# Antibody substitutions against a Silicimonas HPt domain-containing protein

The target is an HPt domain-containing protein from Silicimonas: MHTDKVVVLCPQEVIALDIGPIQGFREALGDGPLGFWAEDAVEEMVVCLASVEAAWAANEFRRLGIGVHKVIGLADRTGLSDVANVARELHGLLKIGVDATAIAAVTARLVRVGEASLATLLEISYRQV

The starting antibody Fv (heavy chain H: and light chain L:, each numbered sequentially, with target residues unprefixed): VH: QVQLVQSGAEVKKPGASVKVSCKAFGYTFTSPYMHWVRQAPGQGLEWVGWIIIRLGITNYAQKFQGRVTMTRDTSISTAYMELSRLRSDDTAVYYCARLPSTRIKTAIWGQGTMVTVSS VL: DIQMTQSPSSVSASVGDRVTIACRASESIIYRLNWYQQRPGKAPQLLIYANDELASGVPSRFSGSGSGTDFTLTINSLQPEDFATYYCQQKNNMRYTFGGGTKLEIK

Predicted starting complex, target first:
């Protein structure tokens, strides 16, 4: 790891996945394998991330805020902690509304962390490596 | 309206590979998955696998594991299926499809691509 | 992978008849069975999703039922345009399998 005291934003994508809420909910329902919940989470999150990207590309910040709110709710329900954290940061920036560069950077990070988190979820659920 | 348009028919020799393309038009509120399904002449439907377009992550039927590769190019809304080491029983119409899922209650099929494998 | 067995493989019936097509899964499946209609020379079309939900534009004479391992497609008051092959399709653990198909022939 290279450490540098110059002010340079070097986001490192650390993926934390808390499957406890998913497993607990599934056990209470008596459902089959974990894959049912992973499939639902992947489908919904892909739609949410696409909505966030489209809103950003169109400079529709109200729509972006709505999409970010949906991402927070989904991430909390599915234990995607890193997604929830980045989405909450973005939500906060949107409420302030003054730093377009920060909003852009955190939006891009939300998409990257979202995609990485879904890949990890699929890996632990169904890949059967 | 969402349409899936596939590449044209292919004739291949045993041992070769084929790559079929599937371009999506008018995509809104569609499943994140692109499926590939084949149908040999006079036979039933056979699921080959899916790719999650956004992620590039794939899942293949066990029969095709090791011979099929699914990819995509999101910049042109196109998915691909490549099948290698072809043999005569790979002769089939290959469909791309968006199938129903937890959130998606419709299905959309491409027109099909005939792949003929003969010496 | 879950195997899907359809029966019968073909059936002949008259206009106005009630026809039932069965599909059996090798393992229990939940919320994940679809039915497709394929007319000669055409791509398949969705008929029923999620065991018993009619796809948009599908006539009410079609119905799906079942759970666990045993599923049926019923066509009430068979019409000439119902001549086709019907496929069930499961999705479980993000894997998909089609039944072998049932060809419906109009007498």
């Amino acid at each position: 790891m290279h450490t540098d005291k110059v002010v340079v934003l070097c986001p490192q994508e650390v993926i934390a996945l808390d499957i406890g809420p998913i497993q607990g909910f599934r056990e209470a329902l008596g459902d089959g394998p974990l894959g049912f919940w992973a499939e639902d989470a992947v489908e919904e999150m892909v739609v949410c991330l696409a909505s966030v990207e489209a809103a950003w590309a169109a400079n529709e910040f109200r729509r972006l805020g709505i999409g970010v709110h949906k991402v927070i709710g989904l991430a909390d329900r599915t234990g995607l902690s890193d997604v929830a954290n980045v989405a909450r940061e973005l939500h906060g920036l949107l409420k302030i509304g003054v730093d377009a560069t920060a909003i852009a950077a955190v939006t891009a990070r939300l998409v990257r962390v979202g995609e990485a988190s879904l890949a990890t979820l699929l890996e632990i659920s169904y890949r059967q490596v | 309206q969402v349409q899936l348009v596939q590449s044209g028919a292919e004739v291949k020799k045993p041992g070769a590979s084929v790559k079929v393309s599937c371009k999506a038009f008018g995509y809104t509120f569609t499943s994140p998955y692109m499926h590939w399904v084949r149908q040999a002449p006079g036979q039933g439907l056979e699921w080959v696998g899916w790719i999650i377009i956004r992620l590039g992550i794939t899942n293949y039927a066990q029969k095709f594991q090791g011979r099929v590769t699914m990819t995509r190019d999101t910049s042109i809304s196109t998915a691909y299926m490549e099948l290698s080491r072809l043999r005569s029983d790979d002769t089939a119409v290959y469909y791309c499809a968006r199938l129903p899922s937890t959130r998606i209650k419709t299905a959309i099929w491409g027109q099909g691509t005939m792949v003929t494998v003969s010496s | 992978d879950i195997q899907m067995t359809q029966s019968p493989s073909s059936v002949s019936a008259s206009v106005g008849d009630r026809v039932t097509i069965a599909c059996r899964a090798s393992e229990s499946i939940i919320y994940r069975l679809n039915w497709y209609q394929q007319r000669p020379g055409k791509a398949p079309q969705l008929l029923i999703y999620a065991n018993d939900e009619l796809a948009s534009g599908v006539p009410s004479r079609f119905s799906g039922s079942g759970s666990g391992t045993d599923f049926t497609l019923t066509i009430n008051s068979l019409q000439p345009e119902d001549f086709a092959t019907y496929y069930c399709q499961q999705k479980n653990n993000m894997r998909y399998t089609f039944g072998g198909g049932t060809k419906l022939e109009i007498k």

Every structure and binding effect described here is computed rather than measured.

## Trial 1

The first substitution is R to L at position L:32, where the arginine rests against F36 and forms a salt bridge with E39. Predicted affinity is essentially unchanged, so the starting design remains the running best. Leucine makes no lasting contact, suggesting that the arginine's interactions add little here.

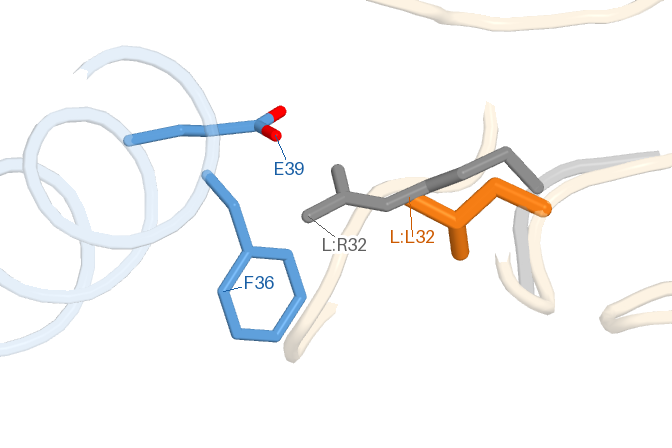
R to L at position L:32, with the old side chain gray, the new one orange, and target F36 and E39 blue. Only one of the repeated predictions is pictured each time, with dashes for its possible hydrogen bonds; only those that persist from model to model count as bonds in the text.

## Trial 2

Y to N at position L:31 replaces a ring that also leans on F36. The design is predicted to bind more tightly and becomes the running best. Asparagine has no stable partner on the target, so the contacts leave the gain unexplained.

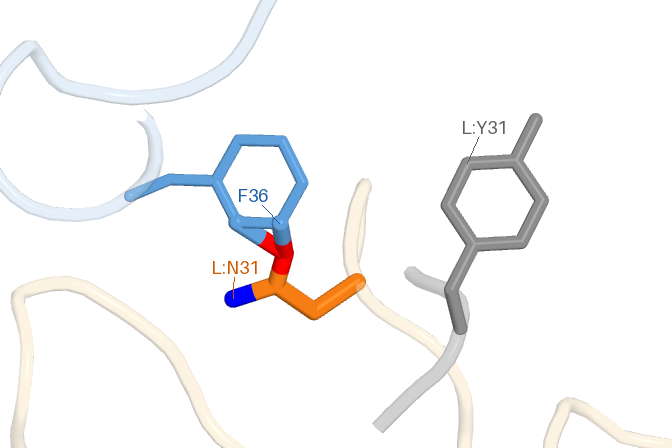
Y to N at position L:31, near target F36.

## Trial 3

This trial pairs W to H at position H:50 with M to N at position L:94. The tryptophan grazes E39 and Y126, while the methionine lies across G35, E39, L122, S125 and Y126. Predicted affinity holds about level, and neither substitution is kept.

Histidine hydrogen-bonds to Y126, and asparagine bonds to S125 while still touching G35 and Y126. These polar contacts may offset the lost packing and a lost bond from the H:T58 backbone to Y126.

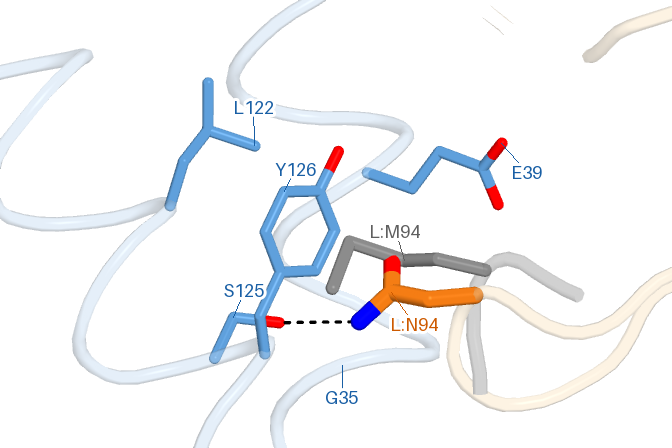
M to N at position L:94, among target G35, E39, L122, S125 and Y126.

## Trial 4

S to N at position H:101 comes with N to Y at position L:93. The serine hydrogen-bonds to E43, and the original asparagine touches P33. Together they are expected to hurt, so the running best stands.

Both contacts survive, and tyrosine also reaches V129. The H:T58 bond to Y126 disappears, but that was tolerated in trial 3, so the cause is unclear.

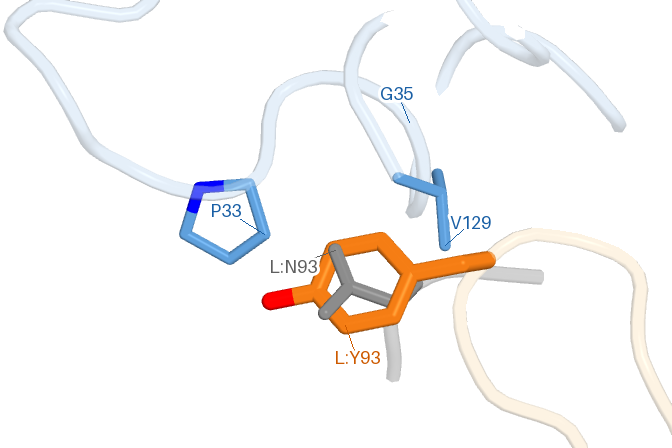
N to Y at position L:93, with target P33, G35 and V129.

## Trial 5

Next come T to N at position H:102, which hydrogen-bonds to D40, and N to L at position L:92, which brushes P33. Predicted affinity decreases, and both are dropped.

Asparagine keeps the D40 bond and reaches F36, while leucine settles against P33. However, H:Y33 loses its hydrogen bond to the E39 backbone and L:M94 leaves Y126, which may outweigh the added packing.

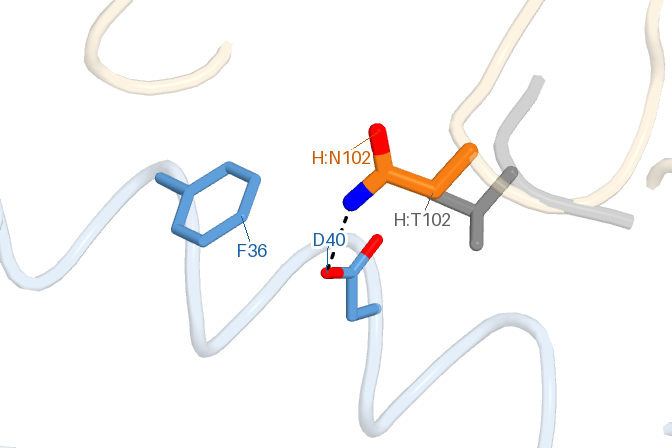
T to N at position H:102, beside target F36 and D40.

## Trial 6

P to L at position H:32 is combined with L to G at position H:55. The proline sits against E43, and the original leucine against E115 and L118. This variant is predicted to bind more weakly and is set aside.

The new leucine touches E43 and V46, but glycine has no side chain to cover E115 and L118. The antibody shifts on the target, and H:Y33 lets go of E39. Either substitution could be responsible.

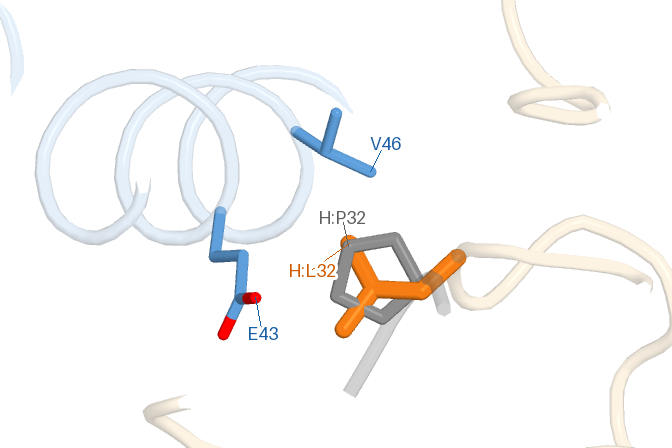
P to L at position H:32, with target E43 and V46.

## Trial 7

S to K at position H:31 changes a residue with no persistent contact, while M to V at position L:94 changes one spanning G35, E39, L122, S125 and Y126. Predicted affinity decreases sharply, and the running best stays.

Lysine finds no partner, valine retains only Y126, and H:Y33 loses its bond to E39. Short, branched valine may give up methionine's reach without offering asparagine's hydrogen bond, although the lysine could also contribute.

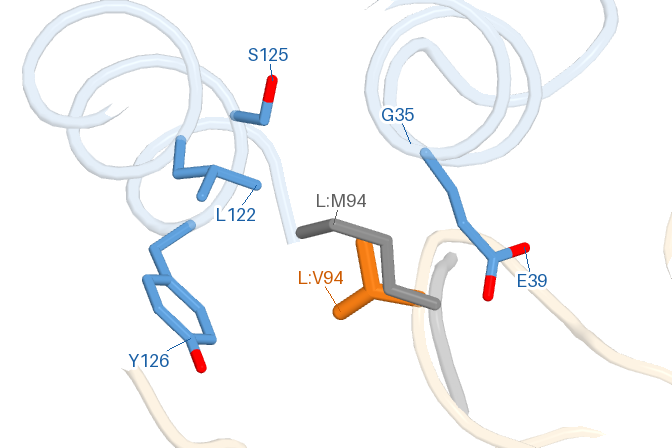
M to V at position L:94, among target G35, E39, L122, S125 and Y126.

## Trial 8

Here F to Y at position H:29 accompanies K to R at position L:91. The phenylalanine has no regular target contact, and the lysine lies against E39. The pair is expected to help, and both enter the running best.

Tyrosine likewise stays out of contact, but arginine forms a salt bridge with E39. Its broad guanidinium group plausibly meets the carboxylate better than lysine's amine does, though an indirect effect of the tyrosine remains possible.

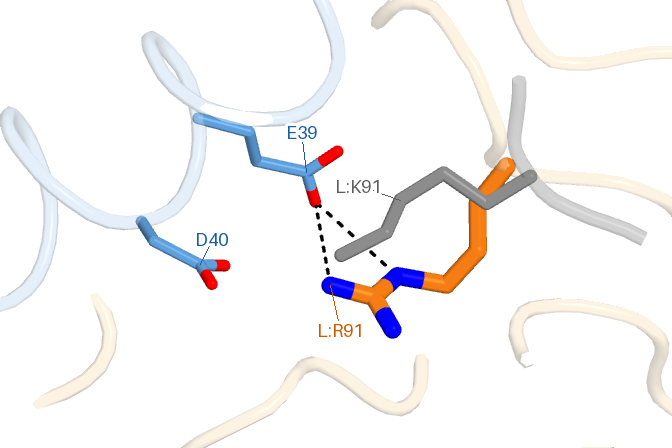
K to R at position L:91, near target E39 and D40.

## Trial 9

R to Y at position L:91 replaces that bridging arginine, and N to P at position L:92 replaces a residue skimming P33 and F36. The result is predicted to bind far more weakly and is discarded.

Both new residues make only glancing contacts. The salt bridge is gone, and H:Y33 and L:Y96 also lose interactions with E39. Removing the charge is a likely cause, and proline may additionally constrain the loop.

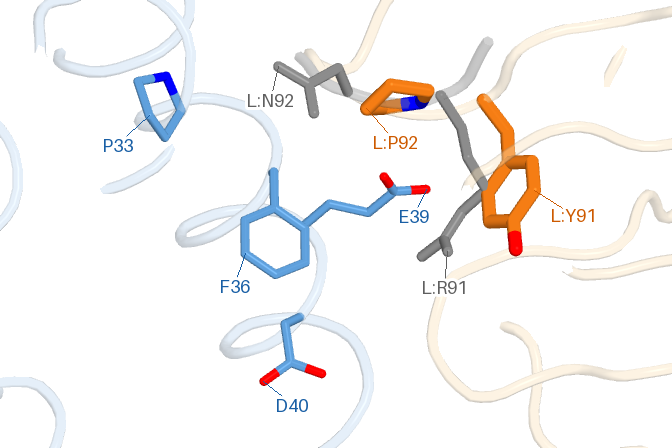
R to Y at position L:91 and N to P at position L:92, with target P33, F36, E39 and D40.

## Trial 10

P to L at position H:32 now appears alone, with the proline touching E43 and V46. It is expected to hurt badly, so proline stays.

Leucine touches the same residues, yet neighboring H:Y33 loses its hold on E39, as in trial 6. The bulkier side chain or freer backbone probably disturbs the tyrosine's placement.

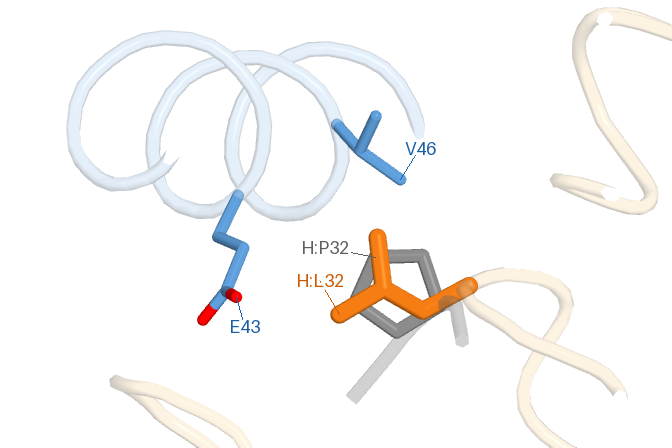
P to L at position H:32, beside target E43 and V46.

## Trial 11

P to N at position H:32 is paired with R to Y at position H:103. Both old residues contact E43, and the proline also meets V46. Predicted affinity scarcely moves, leaving the running best in place.

Asparagine keeps V46, while tyrosine lies along D40 and E44 and hydrogen-bonds to the latter. H:Y33 retains its E39 contacts, so preserving those may matter more than proline itself.

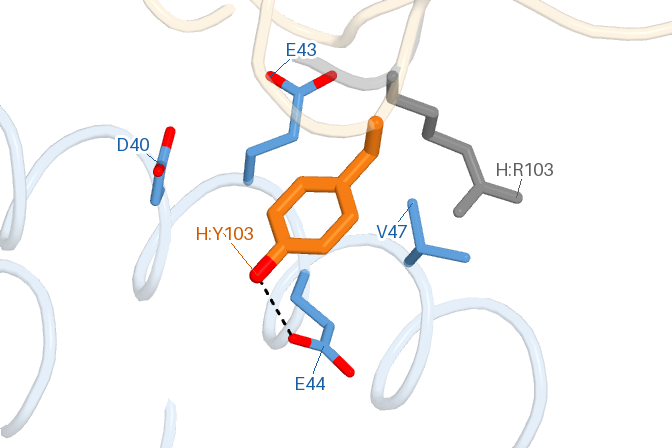
R to Y at position H:103, with target D40, E43, E44 and V47.

## Trial 12

I to F at position H:104 arrives with I to S at position L:30. The first isoleucine only grazes E43, and the second has no consistent contact. Predicted affinity increases, making this the running best.

Phenylalanine rests on E43 and V47, serine stays clear of the target, and L:N93 gains a hydrogen bond to the G35 backbone. The larger ring probably buries nonpolar helix surface, though its effect cannot be separated from the serine's.

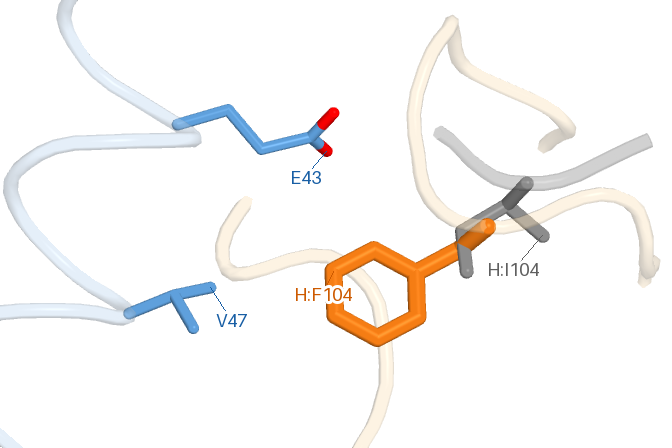
I to F at position H:104, near target E43 and V47.

## Trial 13

Y to V at position H:33 joins N to R at position H:59. The tyrosine bonds to the E39 backbone and contacts E39 and E43, while the asparagine touches Y126. Weaker binding is predicted, and neither is retained.

Arginine keeps Y126 and adds a bond to the L122 backbone, but valine falls out of contact, and hydrogen bonds from H:W50, H:T58 and H:R103 vanish. Losing the tyrosine's ring and hydroxyl is the likelier cost.

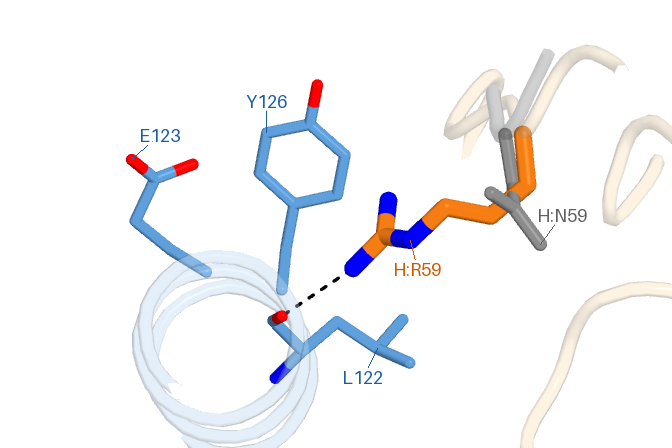
N to R at position H:59, with target L122, E123 and Y126.

## Trial 14

R to N at position H:103 is tried with R to H at position L:91. The first arginine forms a salt bridge with E44 and touches E43 and V47; the second bridges to E39 and touches F36. Predicted affinity decreases steeply, so both arginines remain.

Asparagine hydrogen-bonds to D40 and E43, histidine hardly reaches E39, and both salt bridges disappear. Position L:91 is the stronger suspect, since trial 9 also replaces it, whereas trial 11 tolerates a change at H:103.

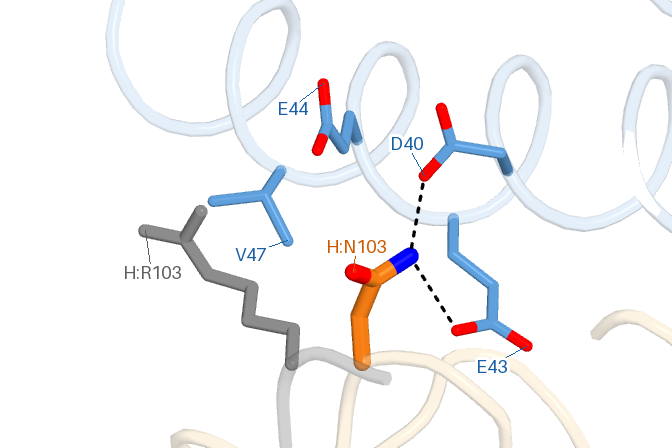
R to N at position H:103, among target D40, E43, E44 and V47.

## What this target wants from a binder

The overall best design comes from trial 12: VH: QVQLVQSGAEVKKPGASVKVSCKAFGYTYTSPYMHWVRQAPGQGLEWVGWIIIRLGITNYAQKFQGRVTMTRDTSISTAYMELSRLRSDDTAVYYCARLPSTRFKTAIWGQGTMVTVSS VL: DIQMTQSPSSVSASVGDRVTIACRASESISNRLNWYQQRPGKAPQLLIYANDELASGVPSRFSGSGSGTDFTLTINSLQPEDFATYYCQQRNNMRYTFGGGTKLEIK

It carries the new residues H:Y29, H:F104, L:S30, L:N31 and L:R91. It is predicted to bind far more tightly than the start, with a confidently modelled interface.

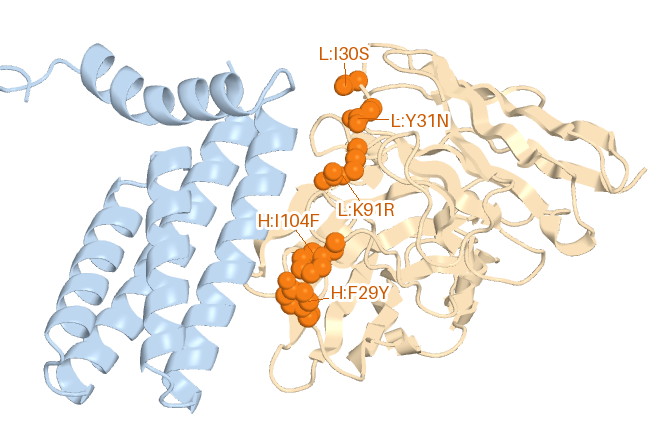
The final complex, with the target pale blue, the binder pale orange, and side chains that differ from the start as orange spheres.

The predictions favor a binder built around the acidic helix face bearing E39, D40, E43 and E44. They favor arginine at L:91 and tyrosine at H:33 to hold E39, and an aromatic ring at H:104 over E43 and V47. Small polar H:S101 and H:T102 bond to E43 and D40, while either arginine or tyrosine at H:103 can reach E44.

Alongside, H:R54 bridges to E53 and E115, nonpolar H:L55 and H:I57 cover L118, A119 and L122, and the long L:M94 spans G35 and Y126.

The predictions argue against leucine at H:32 and, from paired substitutions only, against valine at H:33 or L:94 and tyrosine or histidine at L:91. Added contacts elsewhere do not appear to repay breaking the bond between H:Y33 and the E39 backbone.